# Side-chain recognition between a minibinder and phospholipase A2

The target is phospholipase A2 from Testudines.

Target sequence: MKMKNLLVFAVLFGSLWELQKMIKQVTGKSALWNYSNYGCHCGSGGKGTPTDDTDQCCYLHDCCYKRLRHHGCNAKFTTYSYFYLSGRIYCGLGSWCKRESCQCDSDLVLCLKKHLSSYKTGYRFYRKRRCGDRAPTC

Starting minibinder, 72 residues: NELEPLIEALEILIAYIKQGNAEGFKEAYIEIGVDLQDQGLDEFIENIISFLDKNYGEAAQMAYVEYLLFKQ

This is the structural model for those sequences.
Amino acid sequence: MKMKNLLVFAVLFGSLWELQKMIKQVTGKSALWNYSNYGCHCGSGGKGTPTDDTDQCCYLHDCCYKRLRHHGCNAKFTTYSYFYLSGRIYCGLGSWCKRESCQCDSDLVLCLKKHLSSYKTGYRFYRKRRCGDRAPTC
Amino acid sequence: NELEPLIEALEILIAYIKQGNAEGFKEAYIEIGVDLQDQGLDEFIENIISFLDKNYGEAAQMAYVEYLLFKQ
Repeated sequence: MKMKNLLVFAVLFGSLWELQKMIKQVTGKSALWNYSNYGCHCGSGGKGTPTDDTDQCCYLHDCCYKRLRHHGCNAKFTTYSYFYLSGRIYCGLGSWCKRESCQCDSDLVLCLKKHLSSYKTGYRFYRKRRCGDRAPTC
Repeated sequence: NELEPLIEALEILIAYIKQGNAEGFKEAYIEIGVDLQDQGLDEFIENIISFLDKNYGEAAQMAYVEYLLFKQ
């Protein structure tokens, strides 16, 4: 990937690039291979009751981004900085939108780490038709 | 040929990665994963992931993030 493409990528892909790095760093699992279609809520926005605690983490993250959108902050396009040290994520300084976007992502990855022991490979390729038609209220 | 499902899966997924077709890659990954899991071929799934991560990991991550941004 050329330098120009990396810079454009960073601007266009915002927090989602940071999030995929954070997930790998904190859980040891690549987001793409392990969380891109897990349960009803991990990956794409979804419907239905979360299948387990891991899926619940993703549902709450969807709610977190939705809350920010209602306040004029599109988290997935918002860049932020962070570092991970001694089991904690430290979000960098910035606008309210940057700080809140980082917080949403931090809450997700720590939740995913907390529930790694109950991660089910059988949910990694979950058939979305098995999800109900309503999500729990955020 | 007992390895044909593994070879076919890799060819399909690598083609999407090389094309830069983020939506096609993501959809194919999930469909292939479901199919192999239904057949009890979980070891093929792990081999596919290991091979792609080692040889195409950065490109695959870019496609995944692109898919998430443009799917919504």

Nothing here rests on a binding measurement: every structure and outcome is a prediction.

## Aromatic side chains around target Leu32 and Trp33

The first variant, Y64F, ranks worse than the starting design, which remains the working design. Binder Tyr64, in helix 3, lies against target Ala31, Leu32 and Ser36. Phenylalanine loses Ala31, and several contacts shift elsewhere. The tyrosine hydroxyl makes no modelled hydrogen bond to the target, so the cost of removing it is only partly explained.

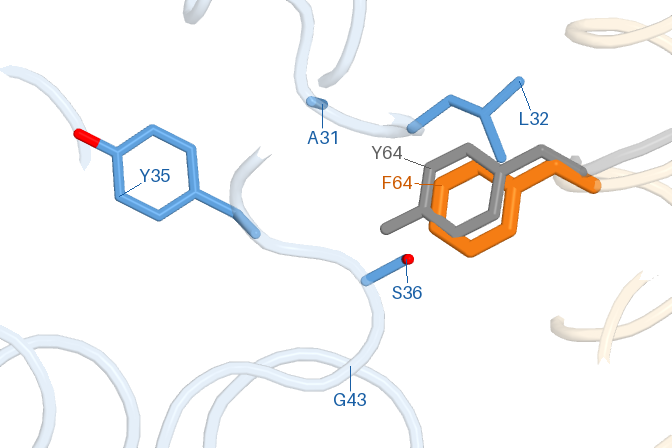
Y64F near target Ala31, Leu32 and Ser36, with the old side chain gray, the new one orange and target residues blue. In every panel, a dashed line is a polar contact in that particular model; some don't hold up in repeat predictions, and the text doesn't count them.

Y29F is computed to be strongly unfavorable. In helix 2, binder Tyr29 rests against target Trp33 and Phe125 and hydrogen-bonds to the Trp33 backbone. With phenylalanine, the binder cannot be placed reliably. Since the ring is retained, the hydroxyl's bond probably helps anchor the complex.

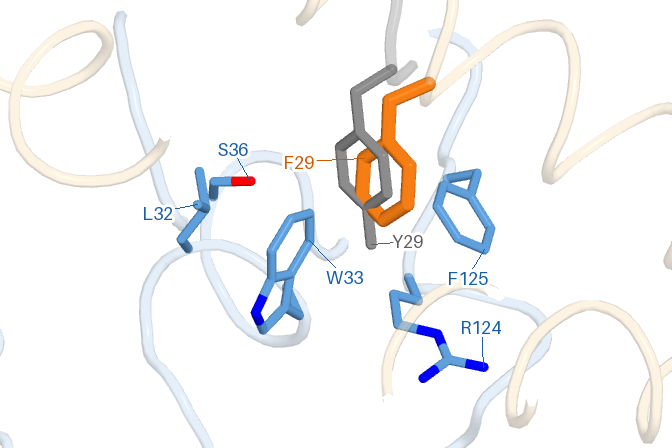
Y29F beside target Leu32, Trp33 and Phe125.

## The target segment from Thr121 to Arg127

D38N is expected to give a weaker binder. Binder Asp38 forms a salt bridge with target Arg127, whereas asparagine, similar in size but neutral, finds no lasting partner. Binder Gln37 gains contacts nearby, but these apparently do not make up for the missing charge and the contacts lost in helix 3.

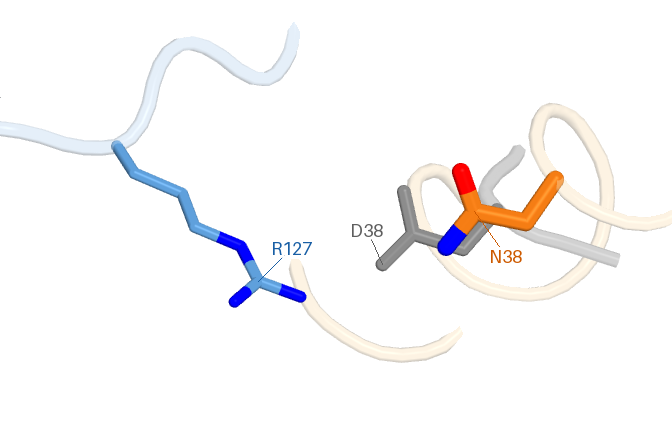
D38N with target Arg127.

Q37G ranks far worse. Binder Gln37 sits against target Gly122, and without its side chain no dependable binding arrangement emerges. Glycine also tends to loosen helices, so the damage may extend to the shape of helix 2.

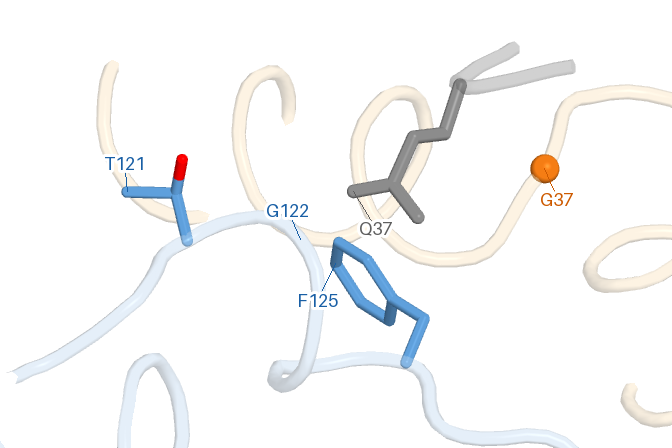
Q37G, overlaid on the earlier design's pose, near target Thr121, Gly122 and Phe125.

## Helix 3 and the target's Phe77 and Phe125 loops

The pair A60L/L69M is computed to be highly unfavorable. Binder Ala60 touches target Trp33, while binder Leu69 meets target Phe13, Leu16, Lys76 and Phe77. The variant's position on the target is uncertain. A larger residue at 60 might crowd the tryptophan, but either substitution could be responsible.

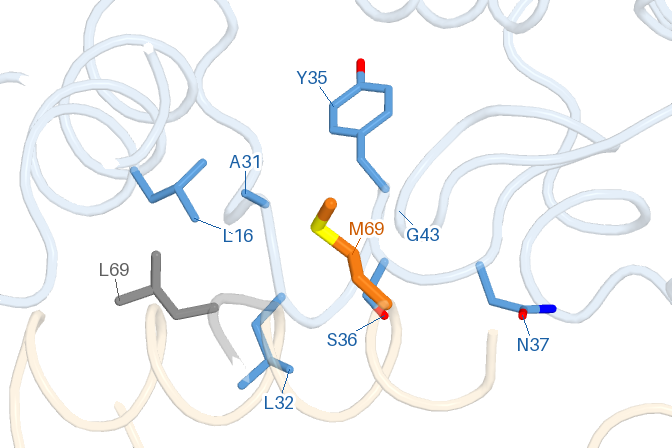
L69M, overlaid on the earlier design's pose, with target Leu16, Ala31, Leu32 and Tyr35.

V34Q ranks better and joins the working design. Binder Val34 offers only a nonpolar contact with target Phe125. Glutamine keeps that contact, reaches target Arg127 and hydrogen-bonds to the Phe125 backbone, while binder Gln37 gains a bond to the backbone of target Thr121. A longer side chain with a polar tip seems well suited to a loop, where backbone groups are often free to pair.

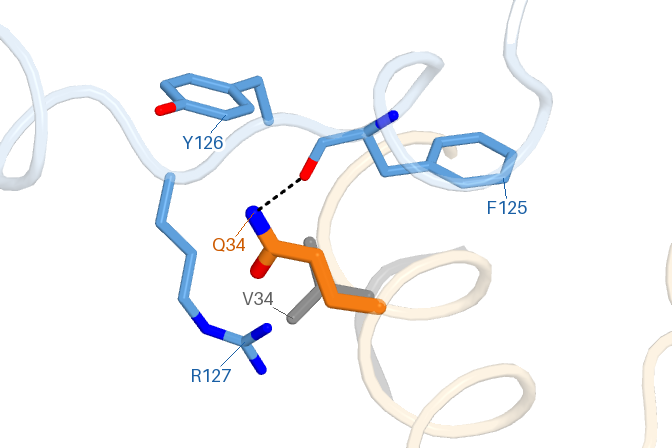
V34Q beside target Phe125, Tyr126 and Arg127.

A much weaker binder is expected from Q34K/Q37N. In the working design both binder glutamines bond to the target backbone, at Phe125 and Thr121 respectively. Lysine replaces one amide with a positive charge, and asparagine shortens the reach of the other. Together they leave the binding geometry unresolved.

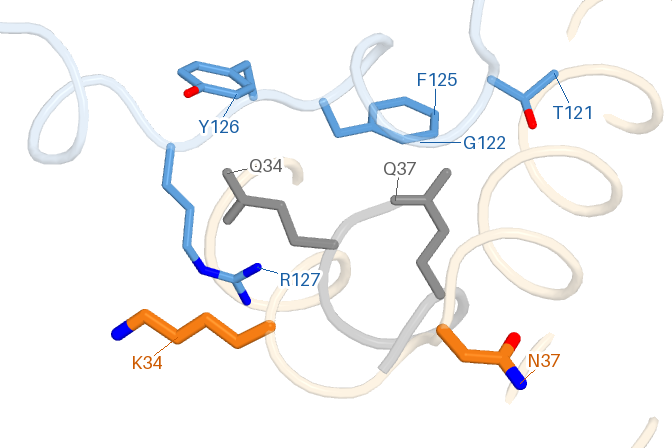
Q34K/Q37N, overlaid on the earlier design's pose, near target Thr121, Phe125 and Arg127.

## Binder position 64 and its surroundings

Q34K/Y64F ranks about level with the working design and is not adopted. Binder Lys34 loses the backbone bond but stays against target Phe125 and Arg127. Binder Phe64 keeps target Leu32 and Ser36 and this time adds Ala31. Lysine is thus tolerable here, which casts suspicion on Q37N in the previous variant. The contacts do not clearly explain why this pair is neutral when Y64F alone is unfavorable in the starting design.

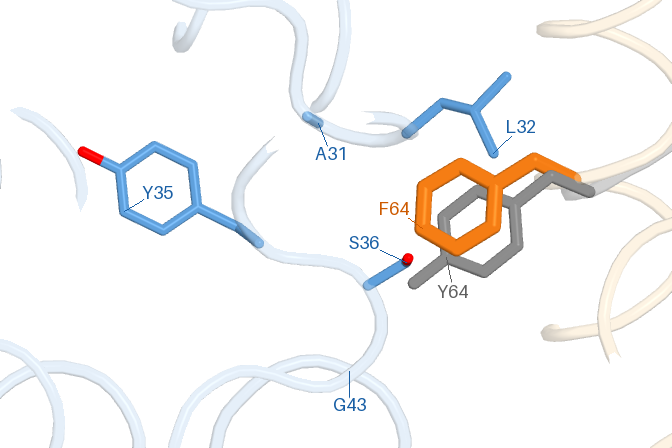
Y64F among target Ala31, Leu32, Tyr35 and Ser36.

Y64L is computed to be unfavorable. Leucine keeps target Leu32 but loses Ser36, and binder Ile30 parts from target Phe125. The broad aromatic ring probably spans this patch better than a shorter, branched side chain.

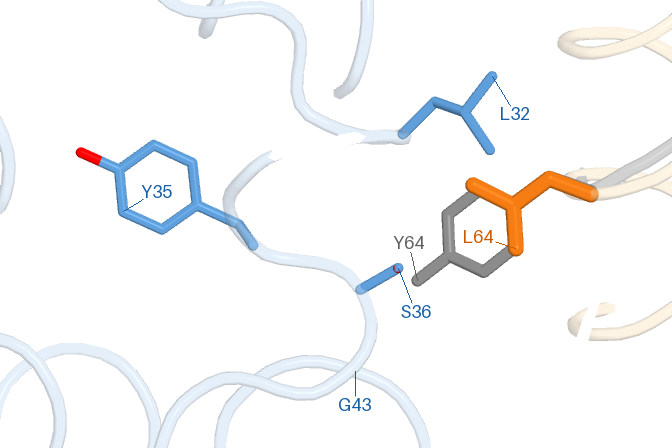
Y64L near target Leu32, Tyr35 and Ser36.

With Y64R/L69I, the design ranks far worse. The binder gives up its ring against target Leu32 and Ser36 for a flexible cation, and changes the branching of the residue that meets target Leu16, Lys76 and Phe77. No trustworthy complex results, and the two effects cannot be separated.

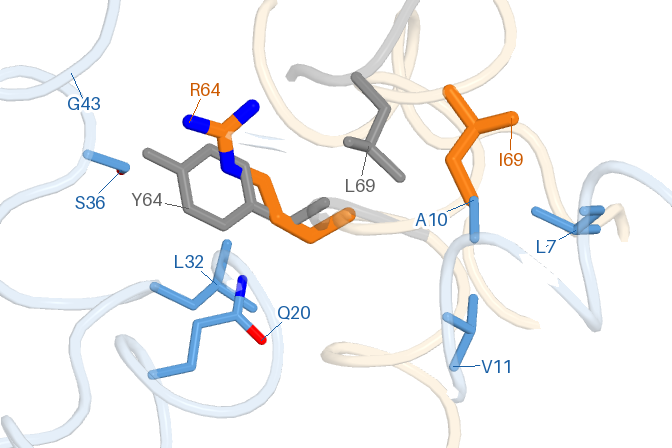
Y64R/L69I with target Leu7, Val11, Leu32 and Ser36.

## Helix 3 against target Trp33 and Phe13

L52S is expected to weaken binding greatly. Binder Leu52 belongs to the nonpolar cluster around target Trp33, and with serine the binder has no well-defined placement. A small polar side chain likely leaves a gap beside the indole ring.

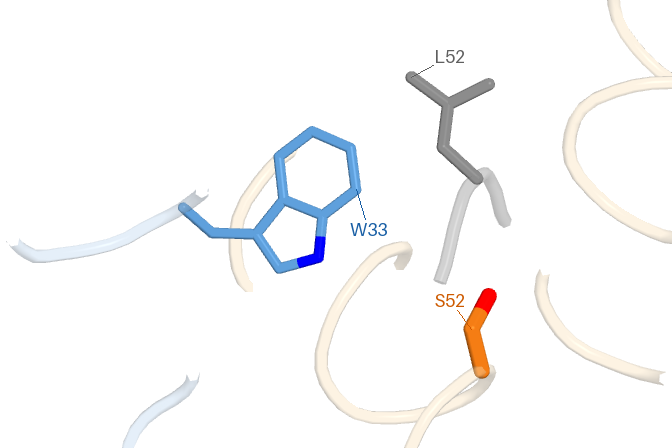
L52S, overlaid on the earlier design's pose, beside target Trp33.

E66R leaves the ranking essentially unchanged and is not carried forward. Binder Glu66 has no persistent target partner in the working design. Arginine reaches target Phe13, and binder Phe70 picks up target Leu12, showing that added contact need not bring a predicted gain.

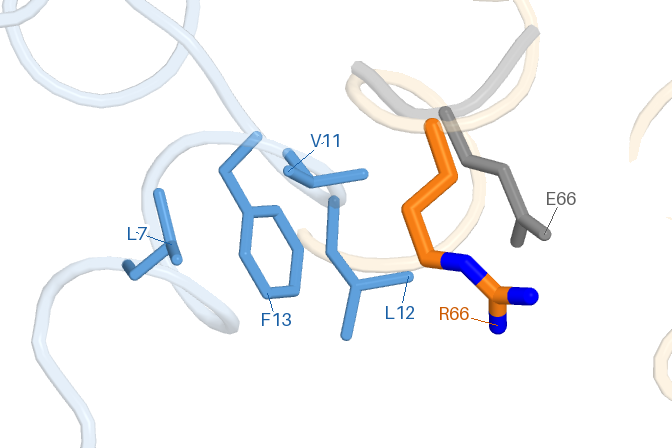
E66R near target Val11, Leu12 and Phe13.

## Binder positions outside the contact surface

A28S/F44V is computed to be favorable, and both substitutions enter the working design. Neither binder position touches the target consistently, before or after, so contacts do not explain the gain. An adjustment between helices 2 and 3 is possible, but neither substitution can be credited alone.

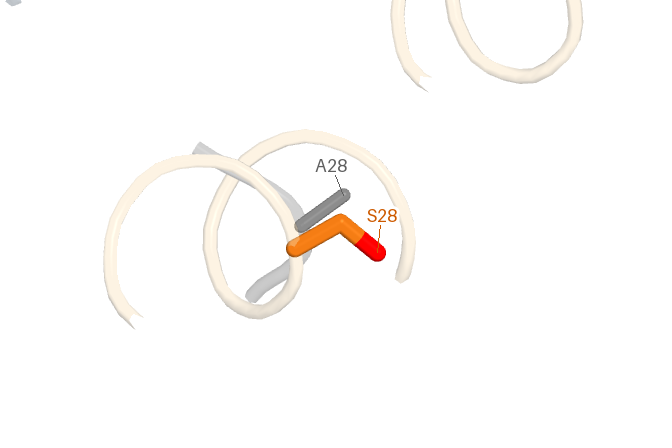
A28S, with no target residue close enough to be drawn.

P5L ranks about the same, so proline stays. This position in binder helix 1 makes no regular target contact with either residue, consistent with its indifference to the change.

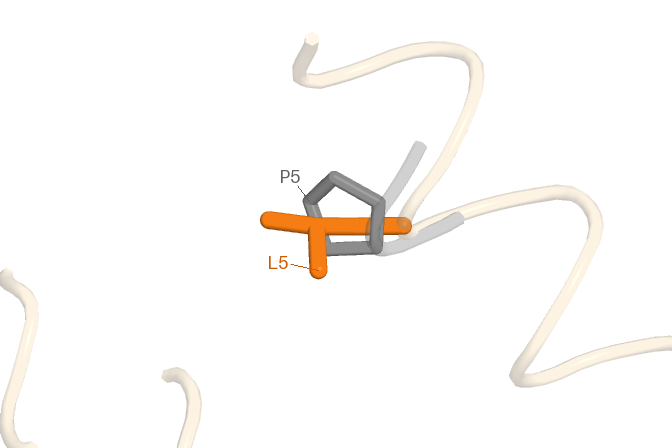
P5L, with no target residue near enough to show.

## Helices 2 and 3 around target Leu32, Trp33 and Phe125

Y29M/I49W ranks far worse. Binder Met29 touches target Leu32 and Trp33 but lacks tyrosine's bond to the Trp33 backbone and its contact with Phe125. Binder Trp49 keeps target Trp33 and adds Phe125, which binder Ile30 loses. The result fits the importance of the hydroxyl inferred from Y29F, although the bulky tryptophan may also contribute.

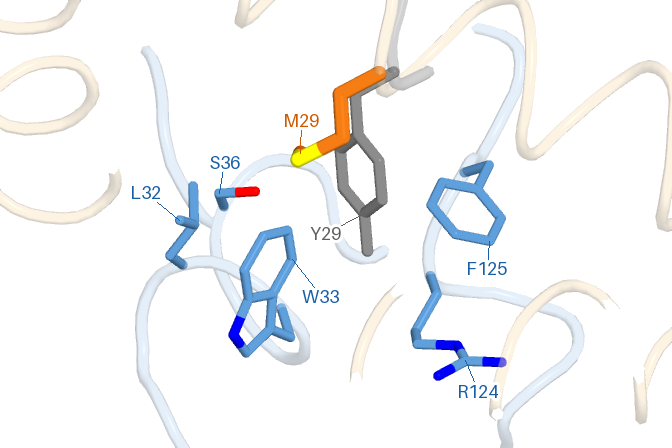
Y29M beside target Leu32, Trp33 and Phe125.

F25Y/V65M is expected to be a weaker binder. Binder Tyr25 preserves the contacts with target Leu32 and Trp33, while binder Met65 trades target Trp17 for Phe9 and Gln20. Among other shifts, binder Asp53 loses its hydrogen bond to target Trp33 and gains a salt bridge with target Lys24. This rearrangement may be the cost, but it cannot be assigned to one substitution.

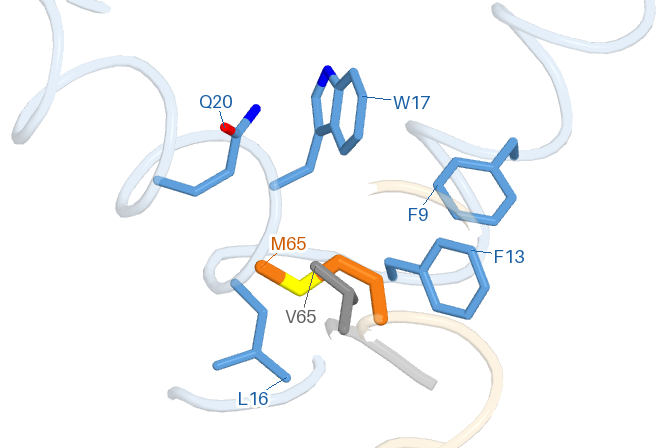
V65M among target Phe9, Phe13, Leu16, Trp17 and Gln20.

K26M ranks better and is carried forward. Binder Lys26 touches target Ser36 and bonds to its backbone, whereas methionine lies against target Leu32. Farther away, binder Leu68 gains target Gly43 and Ser44, and binder Leu69 gains target Val11, although binder Ile30 loses target Phe125. The new packing plausibly outweighs the lost hydrogen bond.

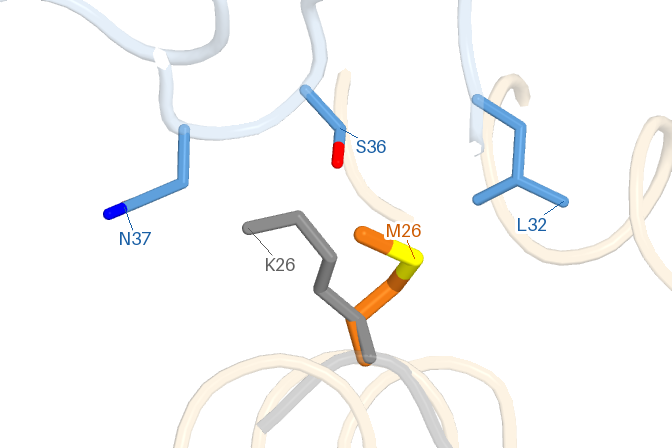
K26M near target Leu32, Ser36 and Asn37.

M26E/F70T is computed to be unfavorable. Binder Glu26 leaves target Leu32 and only grazes Ser36, while binder Thr70 loses phenylalanine's contact with target Leu7. Binder Tyr64 and Leu68 also shed contacts. Both substitutions make a nonpolar contact residue polar, and either could account for the decline.

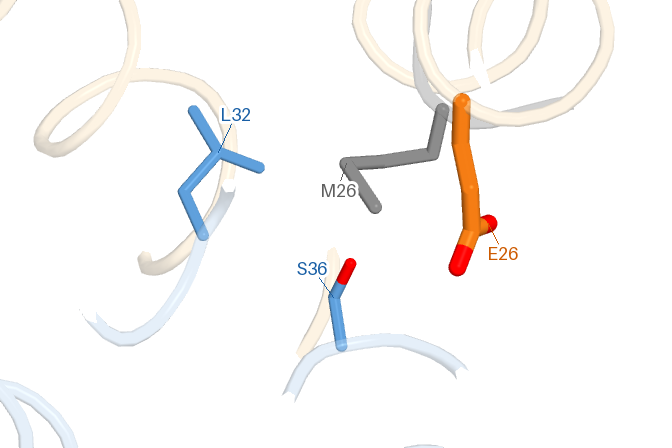
M26E beside target Leu32 and Ser36.

I45Q is computed to be roughly neutral, and the working design keeps isoleucine. Either binder residue lies against target Phe125, suggesting that glutamine's methylene groups supply enough surface at this position.

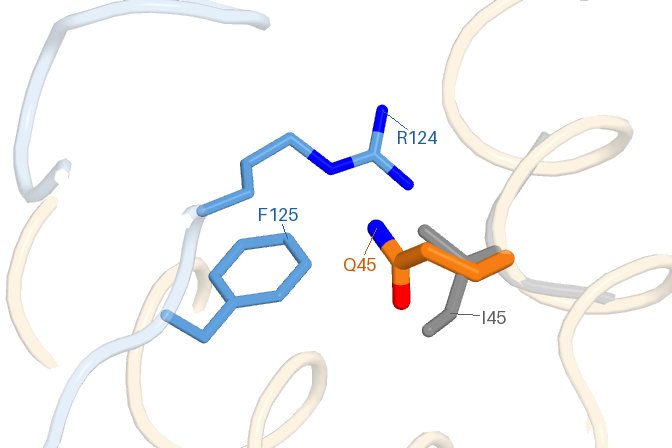
I45Q with target Arg124 and Phe125.

## The interface as a whole

The best design carries K26M/A28S/V34Q/F44V. It ranks far better than the start, and its interface is predicted with confidence.

Final sequence: NELEPLIEALEILIAYIKQGNAEGFMESYIEIGQDLQDQGLDEVIENIISFLDKNYGEAAQMAYVEYLLFKQ

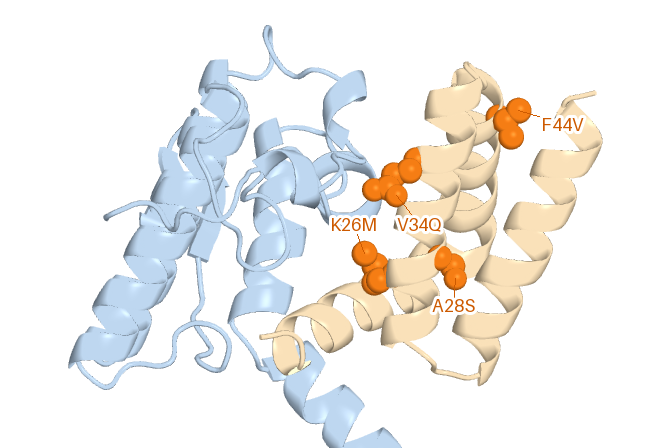
The final complex, with the target pale blue, the binder pale orange and side chains that differ from the start as orange spheres.

The predictions favor a largely nonpolar enclosure for target Trp33, built from binder Phe25, Tyr29, Ile49, Leu52 and Ala60, with a hydrogen bond from Asp53. The clearest needs here are tyrosine's hydroxyl at 29 and hydrophobic bulk at 52. Next door, target Leu32 is best served by methionine at binder position 26 and an aromatic ring, preferably tyrosine, at 64.

Along target Thr121 to Arg127, the favored binder residues are polar: glutamines at 34 and 37 and a negative charge at 38. Binder Glu46 also pairs with target Arg124, though it is never varied. Binder Val65, Leu68, Leu69 and Phe70 cover the target's Leu7, Val11, Leu16 and Phe77 surface, but their individual preferences are not isolated. Binder positions 5, 45 and 66 tolerate the replacements tried.

The predictions argue against removing the binder's hydroxyl at 29, placing glycine at 37, neutralizing 38, putting a small polar residue at 52 or giving up the ring at 64.